The target was a leucine-rich repeat sequence from Symmachiella macrocystis: MDHDFQRVVSIEGSANHLRPAANHLRWLRNVEYVLLREATDEDLAYIGQFTELKILDLRYCEKITDTGLQHLLSLTKVEDLDLSETAVTFDGVRQLYVLHNLQRLDLGGLELNEAQRDELQQALPGCEVTRY

The starting design was a 72-residue minibinder: MYLLTILVAGIRFEFEVESREEAQSTIDNVLYYVFQGPAKDPTASLRDADTGEIVEGTRRINYADVLRRMLR

Structure prediction before any mutation:
């Protein structure tokens, strides 16, 4: 809502509905915001093509695992990533350390001990990590 | 500047476009290239990007018209 004055290309909906068109998404350019419900690791492969993406919301996508995160490493411009209530683990989150533009990372539902929190903060010092 | 919203196949797309002509071209590209066929009840609407005021209310997209423009 607060972005009514920004030039934004966005996609929002269920991955179940977008998946049939996945092979044709290359015709979409400058996609900066994606919110997908019900996404799986497979769906992240086509999401990884949106290299201009700044905001990726995958909250409650319980079938996303550490394996799927490898597809997101091309998203070098991503600033806001919501992985809350997914099946990722801390080991998977380490893959994201290469995403140097991250400013917000939501990991709700993921339990981290003190050493893990310290490692994450050191690796992504400019990033606000949220766990709820 | 306008904000174009396209609802097609249960997916919401939003684009910033500079003109009504660009809005129509964008609609045509999404339907023709991305979905490649008629979707159930696709719609579009257009708002002023600065004020949020509705410029064109929600209207149904006719895929036959999309094809006529794309195949010209």
């Amino acid at each position: 809502m607060d972005h009514d004055f920004q030039r934004v290309v966005s996609i929002e909906g269920s991955a179940n509905h977008l998946r049939p068109a996945a092979n044709h998404l290359r015709w979409l350019r400058n996609v900066e915001y994606v919110l997908l419900r019900e996404a799986t690791d497979e769906d992240l492969a086509y999401i990884g093509q949106f290299t201009e993406l700044k905001i990726l919301d995958l909250r409650y996508c319980e079938k996303i695992t550490d394996t799927g995160l490898q597809h997101l490493l091309s998203l070098t411009k991503v600033e806001d990533l919501d992985l809350s209530e997914t099946a990722v683990t801390f080991d998977g989150v380490r893959q994201l350390y290469v995403l140097h533009n991250l400013q917000r990372l939501d990991l709700g539902g993921l339990e981290l001990n003190e050493a893990q929190r310290d490692e994450l903060q050191q690796a992504l010092p400019g990033c606000e990590v949220t766990r709820y | 500047m306008y904000l174009l919203t396209i609802l097609v196949a249960g997916i919401r797309f939003e684009f910033e476009v500079e003109s009504r002509e660009e809005a129509q071209s964008t609609i045509d590209n999404v339907l023709y290239y991305v979905f490649q066929g008629p979707a159930k009840d696709p719609t579009a609407s257009l708002r002023d990007a600065d004020t949020g005021e509705i410029v064109e209310g929600t209207r149904r997209i006719n895929y036959a018209d999309v094809l006529r423009r794309m195949l010209r």

The site comprised a target strand from Val9 to Ser14, the loop residues leading into it, and a neighbouring, largely helical surface bearing His17, Leu18, Ala21, His24, Trp27 and Leu28. The binder's second strand paired with the target strand through backbone hydrogen bonds, while the end of its first helix lay against the helical surface. All structures were computed, as was every verdict on whether a change helped, hurt or left binding alone; nothing was measured.

The first variant was Glu14→Ser + Glu18→Ile + Arg20→Glu. In the binder, Glu14 had paired backbones with target Ser10, and the other two had no steady contact. Predicted binding improved, and this became the best design so far. Ser14 kept the pairing, extended it to target Val9 and added another hydrogen bond to Ser10. A small hydroxyl may suit this spot, though the other changes could have contributed from outside the interface.

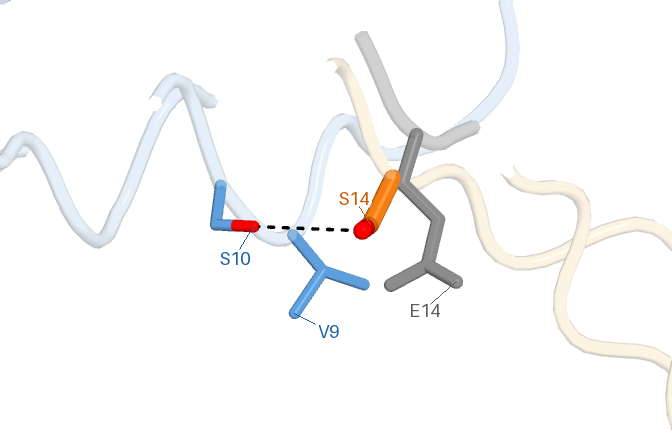
Glu14→Ser beside target Val9 and Ser10, with the old side chain gray, the new one orange and target residues blue. The close-ups each come from a single predicted structure, whose polar contacts are dashed; the text goes by what most predictions agree on, which may be fewer bonds.

Next came Ala9→Pro + Phe35→Tyr. Binder Ala9 had grazed target His17, and Phe35 had rested on target Ala21. The variant ranked about level and was not kept. Pro9 still grazed His17, while Tyr35 had no steady contact. Binder Gly10 and Glu16 gained backbone bonds to target Ser14 and Val8, but binder Ser14 lost its recently added bonds, so gains and losses may have cancelled.

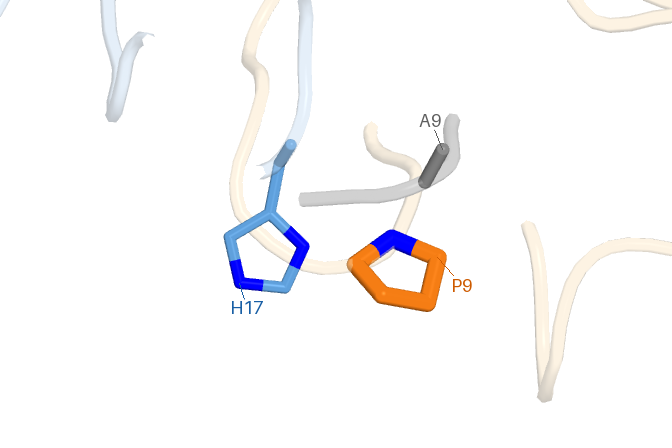
Ala9→Pro near target His17.

Leu3→Pro + Glu16→Gly + Glu22→Ala replaced a leucine that brushed target Val9, a glutamate that paired with target Arg7 and lay against Val9, and another that hydrogen-bonded to target Gln6. It ranked far lower. No reliable complex emerged. Proline and glycine both tend to destabilize strands, so the binder's sheet may have suffered.

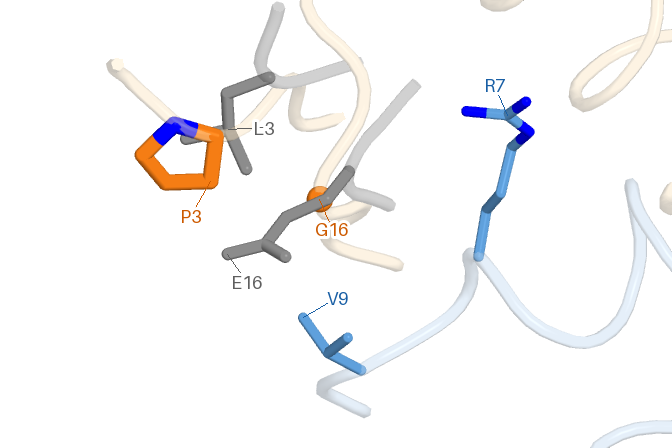
Glu16→Gly and Leu3→Pro with target Arg7 and Val9.

Ala9→Pro + Pro38→Lys revisited the alanine at the edge of target His17 and altered a loop proline with no steady contact. The modelled interaction got stronger, and both changes were carried forward. Binder Gly10 and Glu16 again paired with target Ser14 and Val8, and Phe15 settled on target Val9. Binder Ser14 lost its extra bonds, and Arg12 its salt bridge to target Glu12. The recurring pairing suggests that Pro9 shaped the turn before the strand. Lys38 stayed clear of the target, however, and the contacts did not explain why this pair fared better than the earlier one.

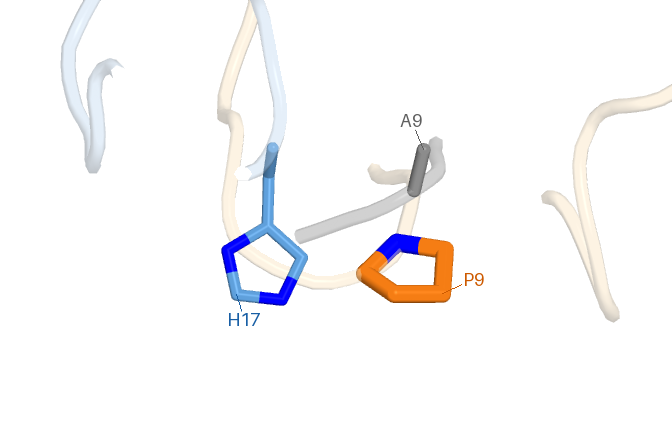
Ala9→Pro alongside target His17.

In Ile11→Thr + Ile18→Pro, the first isoleucine had nestled against target Gly13, His17 and Leu18, while the second had no steady partner. Predicted binding fell sharply. Of those three target residues, Thr11 reached only Leu18, and binder Glu16 lost its backbone bond to target Val8. Threonine was probably too small and polar for the pocket, and Pro18, which only grazed target Gln6, may have disturbed the strand's end.

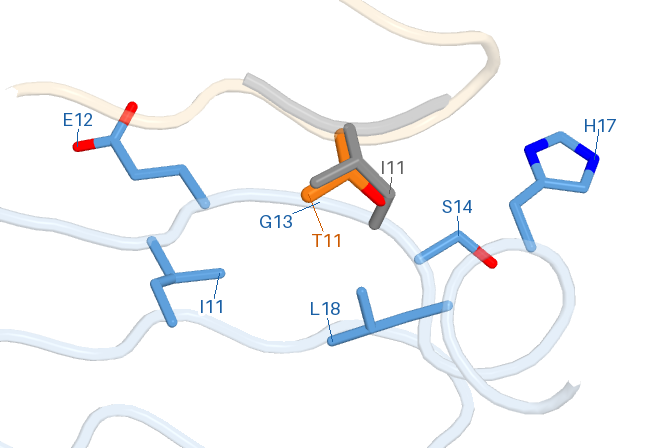
Ile11→Thr among target Gly13, His17 and Leu18.

Glu16→Pro + Ile18→Gln + Tyr33→Ser involved the glutamate paired with target Val8, the same free isoleucine, and a tyrosine lying against target Trp27. The modelled interaction was much weaker. Pro16 bonded to target Arg7 and touched Val9 instead of pairing with Val8, and Ser33 no longer reached Trp27. Proline lacks a backbone NH and serine cannot cover an indole ring, so either could have been costly.

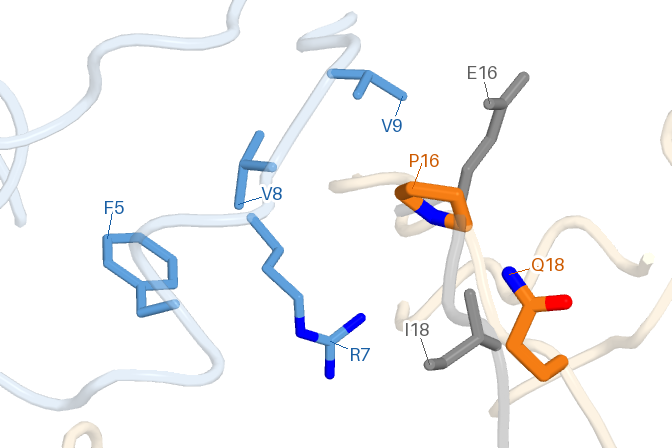
Glu16→Pro and Ile18→Gln with target Phe5, Arg7, Val8 and Val9.

Ser14→Gly + Phe15→Leu + Glu22→Arg followed. The serine had paired with target Ser10, the phenylalanine had bridged target Val9 and Leu28, and the glutamate had formed a salt bridge with target Arg7. This variant ranked far below the best design so far. Gly14 kept the pairing, but Leu15 touched target Gln6 and Val9 without reaching Leu28, and Arg22 lost the salt bridge. Reduced nonpolar cover and a positive charge near Arg7 were both plausible causes.

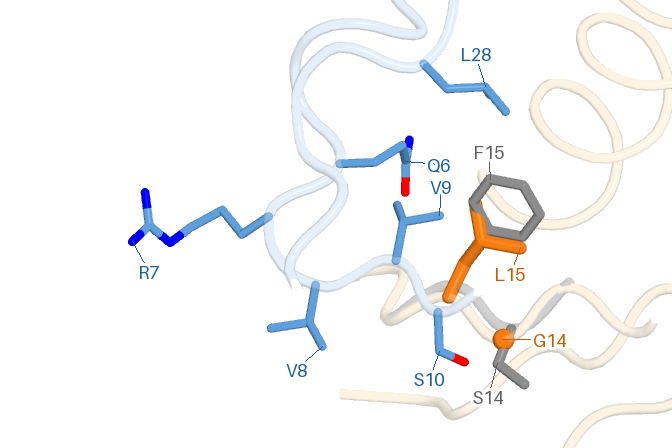
Phe15→Leu and Ser14→Gly with target Val9, Ser10 and Leu28.

Phe15→Tyr + Glu16→Asp + Val34→Arg + Phe35→Tyr altered residues that had contacted, respectively, target Val9 and Leu28, Val8, Leu28, and Ala21. Predicted binding was greatly reduced. The model found no convincing placement for the binder. A charged arginine facing Leu28 was one likely burden, and aspartate's poor fit in strands another.

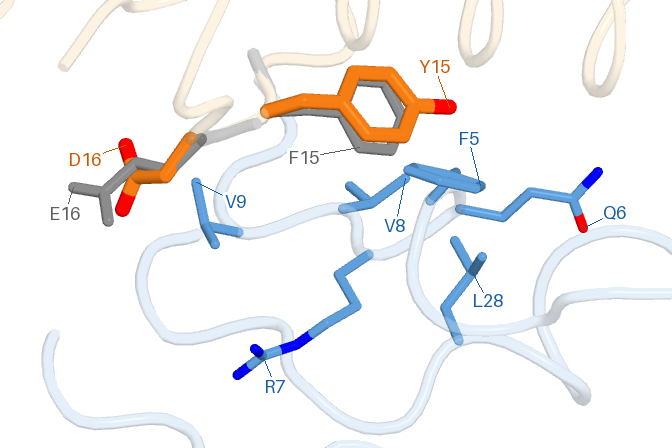
Phe15→Tyr and Glu16→Asp beside target Val8, Val9 and Leu28.

With Phe13→Asn + Phe15→Asp + Glu22→Asp, the positions involved were two rings that together covered target Val9, Ile11 and Leu28, plus the salt-bridge partner of target Arg7. The ranking dropped steeply. No bound arrangement could be trusted, probably because short polar side chains could not replace the rings on this hydrophobic patch.

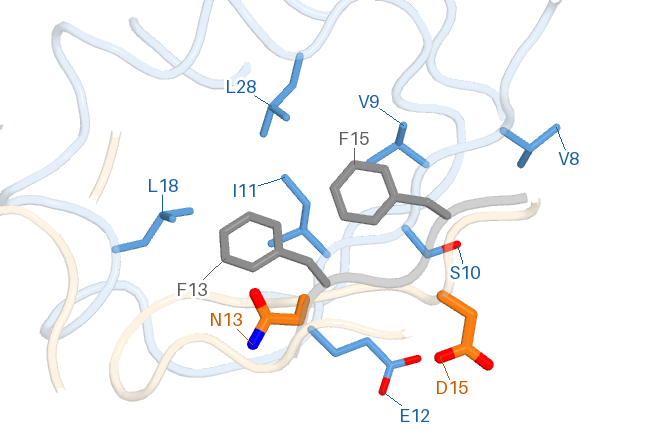
Phe13→Asn and Phe15→Asp, overlaid on the earlier design's pose, with target Val9, Ile11 and Leu28.

Arg12→His + Glu22→Lys + Thr26→Ile changed an arginine paired by its backbone with target Glu12, the glutamate facing target Arg7, and a threonine without steady contact. The modelled interaction weakened. His12 preserved the pairing and Ile26 reached target Phe5, but Lys22 had no steady partner. Losing the salt bridge may have outweighed the added packing.

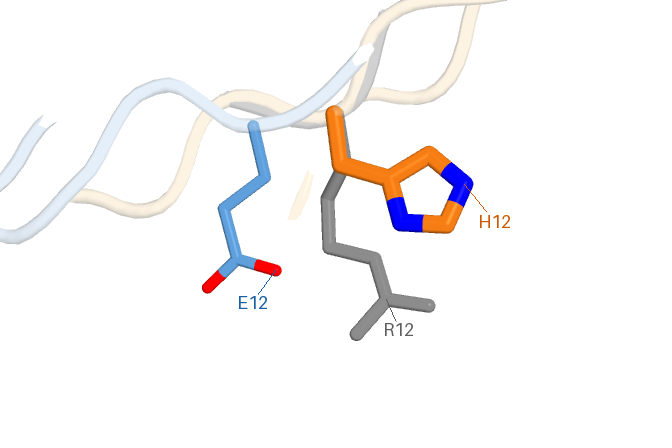
Arg12→His opposite target Glu12.

The next variant was Pro9→Asn + Val34→Ile + Gly37→Asp + Thr58→Glu. The proline had brushed target His17 and the valine had sat on target Leu28; the others had no steady contact. It ranked lower. Ile34 touched target His24 as well as Leu28, and binder Glu16 gained a salt bridge to target Arg7. However, binder Gln36 lost its hydrogen bond and packing with His24, and Gly10 lost its bond to target Ser14, consistent with Pro9 having supported that turn.

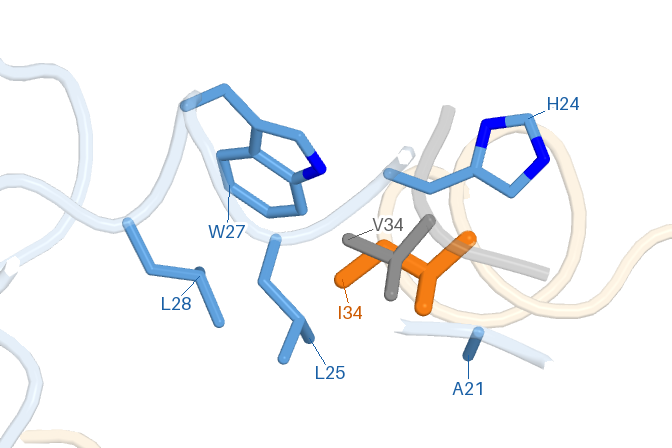
Val34→Ile among target Ala21, His24, Trp27 and Leu28.

Pro9→Val + Arg12→Leu + Ser14→Leu + Phe15→Leu covered the proline near target His17, the residues paired with target Glu12 and Ser10, and the ring on target Val9 and Leu28. A large loss in predicted binding resulted. The binder had no dependable pose. Leucines may have been poor neighbours for polar Glu12 and Ser10, though the cause could not be separated from the loss of the ring or the proline.

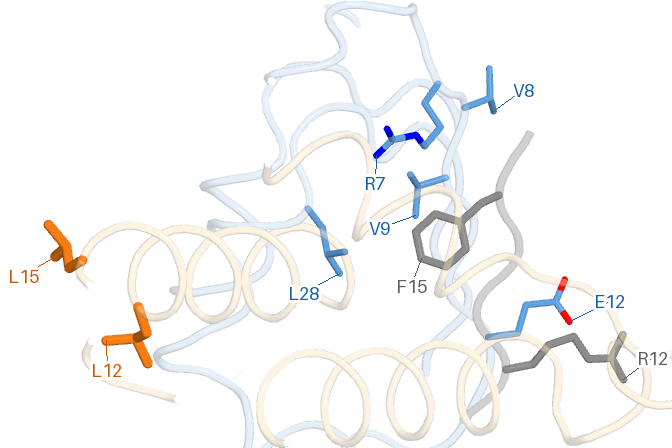
Phe15→Leu and Arg12→Leu, superimposed on the earlier design's pose, with target Val9, Glu12 and Leu28.

Ile11→Glu + Val34→Lys exchanged the residue in the target's Gly13, His17 and Leu18 pocket and the one resting on target Leu28. The pair ranked much lower. No credible complex was predicted. Both changes put a charge where a nonpolar side chain had packed, which likely made burial expensive.

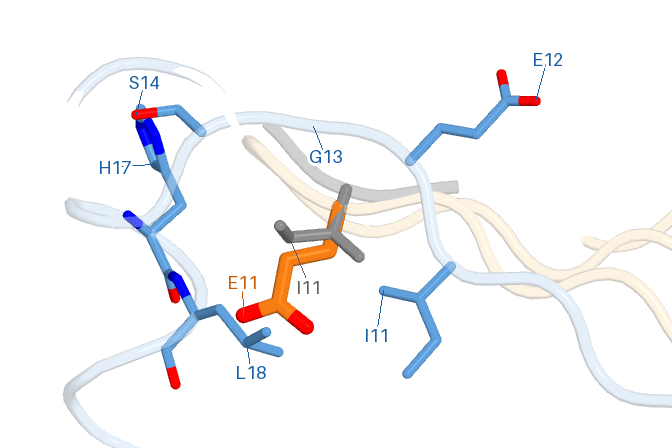
Ile11→Glu, placed on the earlier design's pose, with target Gly13, His17 and Leu18.

In Arg12→Lys + Tyr33→Met, the arginine had paired with target Glu12 and the tyrosine had leaned on target Trp27. Predicted binding was reduced. Both contacts survived, so they offered no clear explanation. Flexible methionine may have covered the indole less well than a ring.

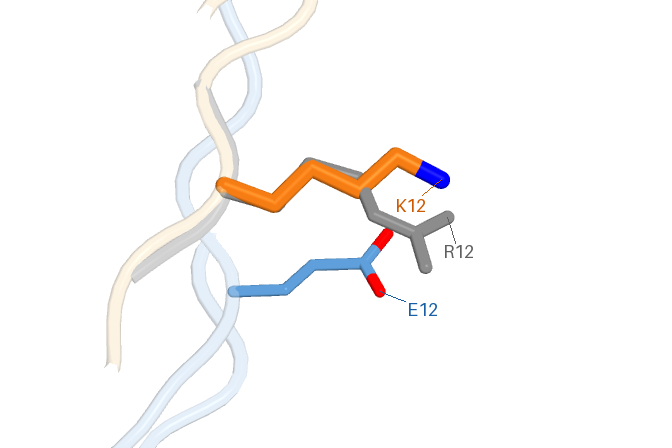
Arg12→Lys across from target Glu12.

Phe15→Glu + Gln36→Leu replaced the ring spanning target Val9 and Leu28 and the glutamine hydrogen-bonded to target His24. The modelled interaction became far weaker. Glu15 turned to target Arg7 and Val8, bonding to the Val8 backbone, while binder Glu16 lost its hold on Val8. Leu36 still touched His24 but could not hydrogen-bond through its side chain. Polar contacts gained along the strand apparently did not repay these losses.

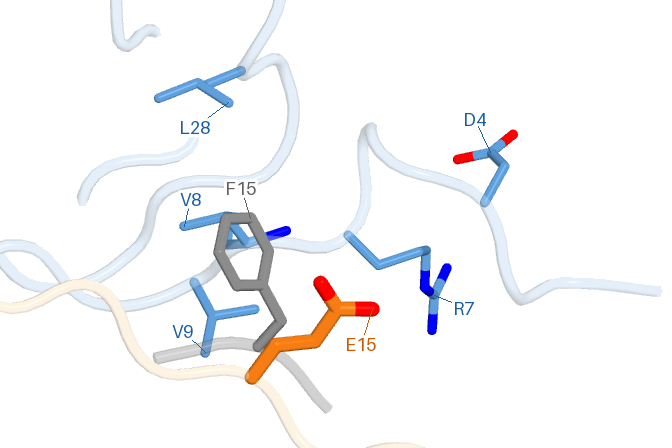
Phe15→Glu with target Arg7, Val8, Val9 and Leu28.

Ile11→Leu + Phe15→Tyr + Glu22→Pro + Tyr33→Met involved the binder's contacts with, in turn, the target's Leu18 pocket, Val9 and Leu28, Arg7, and Trp27. This combination ranked lower. Leu11 and Met33 kept their predecessors' partners, but Tyr15 left Leu28 for target Gln6, and Pro22 traded the salt bridge for contact with target Phe5. Those two lost contacts may explain the decline.

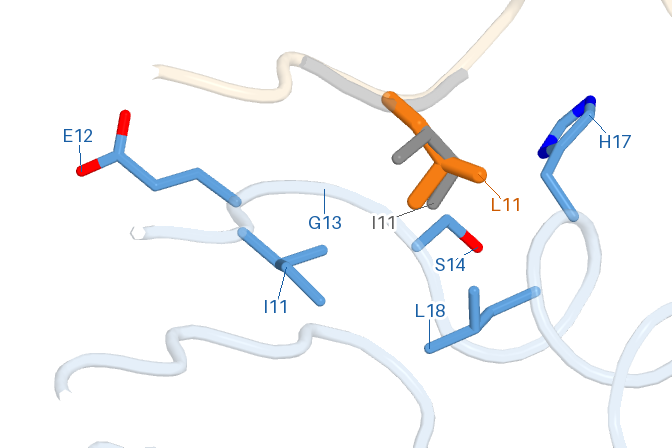
Ile11→Leu beside target Gly13, His17 and Leu18.

In Phe13→Leu + Phe35→Tyr + Ala64→Glu + Met70→Ile, Phe13 had touched target Ile11 and Leu28, and Phe35 target Ala21; the two residues in the binder's second helix had no steady contact. Predicted binding improved, and all four changes were kept. Leu13 retained only Ile11, Tyr35 lay on Ala21, and binder Arg12 regained its salt bridge to target Glu12. That bridge had also returned in lower-ranked variants, so the contacts did not settle the reason. Better packing or indirect effects from the second helix were possible.

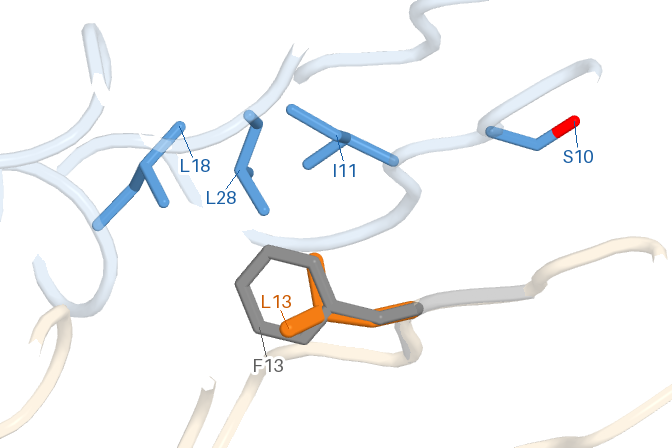
Phe13→Leu with target Ile11, Leu18 and Leu28.

That variant was the best overall, ranking far above the start with a confidently predicted interface: MYLLTILVPGIRLSFEVISEEEAQSTIDNVLYYVYQGKAKDPTASLRDADTGEIVEGTRRINYEDVLRRILR

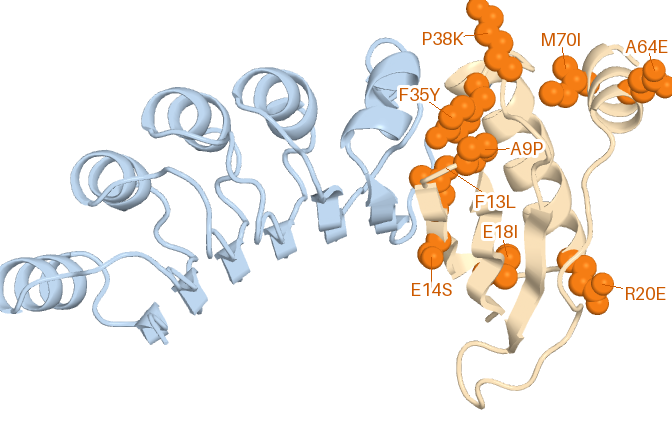
The whole final complex, with the target pale blue, the binder pale orange and side chains that differ from the start as orange spheres.

The predictions favored a binder strand paired along target Val8, Ser10, Glu12 and Ser14 through binder positions 16, 14, 12 and 10, with proline at 9 leading into it. Nonpolar side chains carried the packing: Ile11 against target Gly13, His17 and Leu18, leucine or phenylalanine at 13 on target Ile11, and Phe15 across target Val9 and Leu28. On the binder's helix, the favored residues were Tyr33 on target Trp27, Val34 on Leu28, and an aromatic ring at 35 on Ala21. The preferred polar partners were binder Arg12 for target Glu12, Glu22 for target Arg7 and Gln36 for target His24, along with serine at binder position 14.

Because changes came in groups, these preferences remained inferences. The predictions argued against charged or small polar residues at binder positions 11, 13, 15, 33 and 34, against proline or glycine in place of Glu16, and against a positive charge at 22. Every variant that replaced Phe15 ranked lower, even with leucine or tyrosine in its place.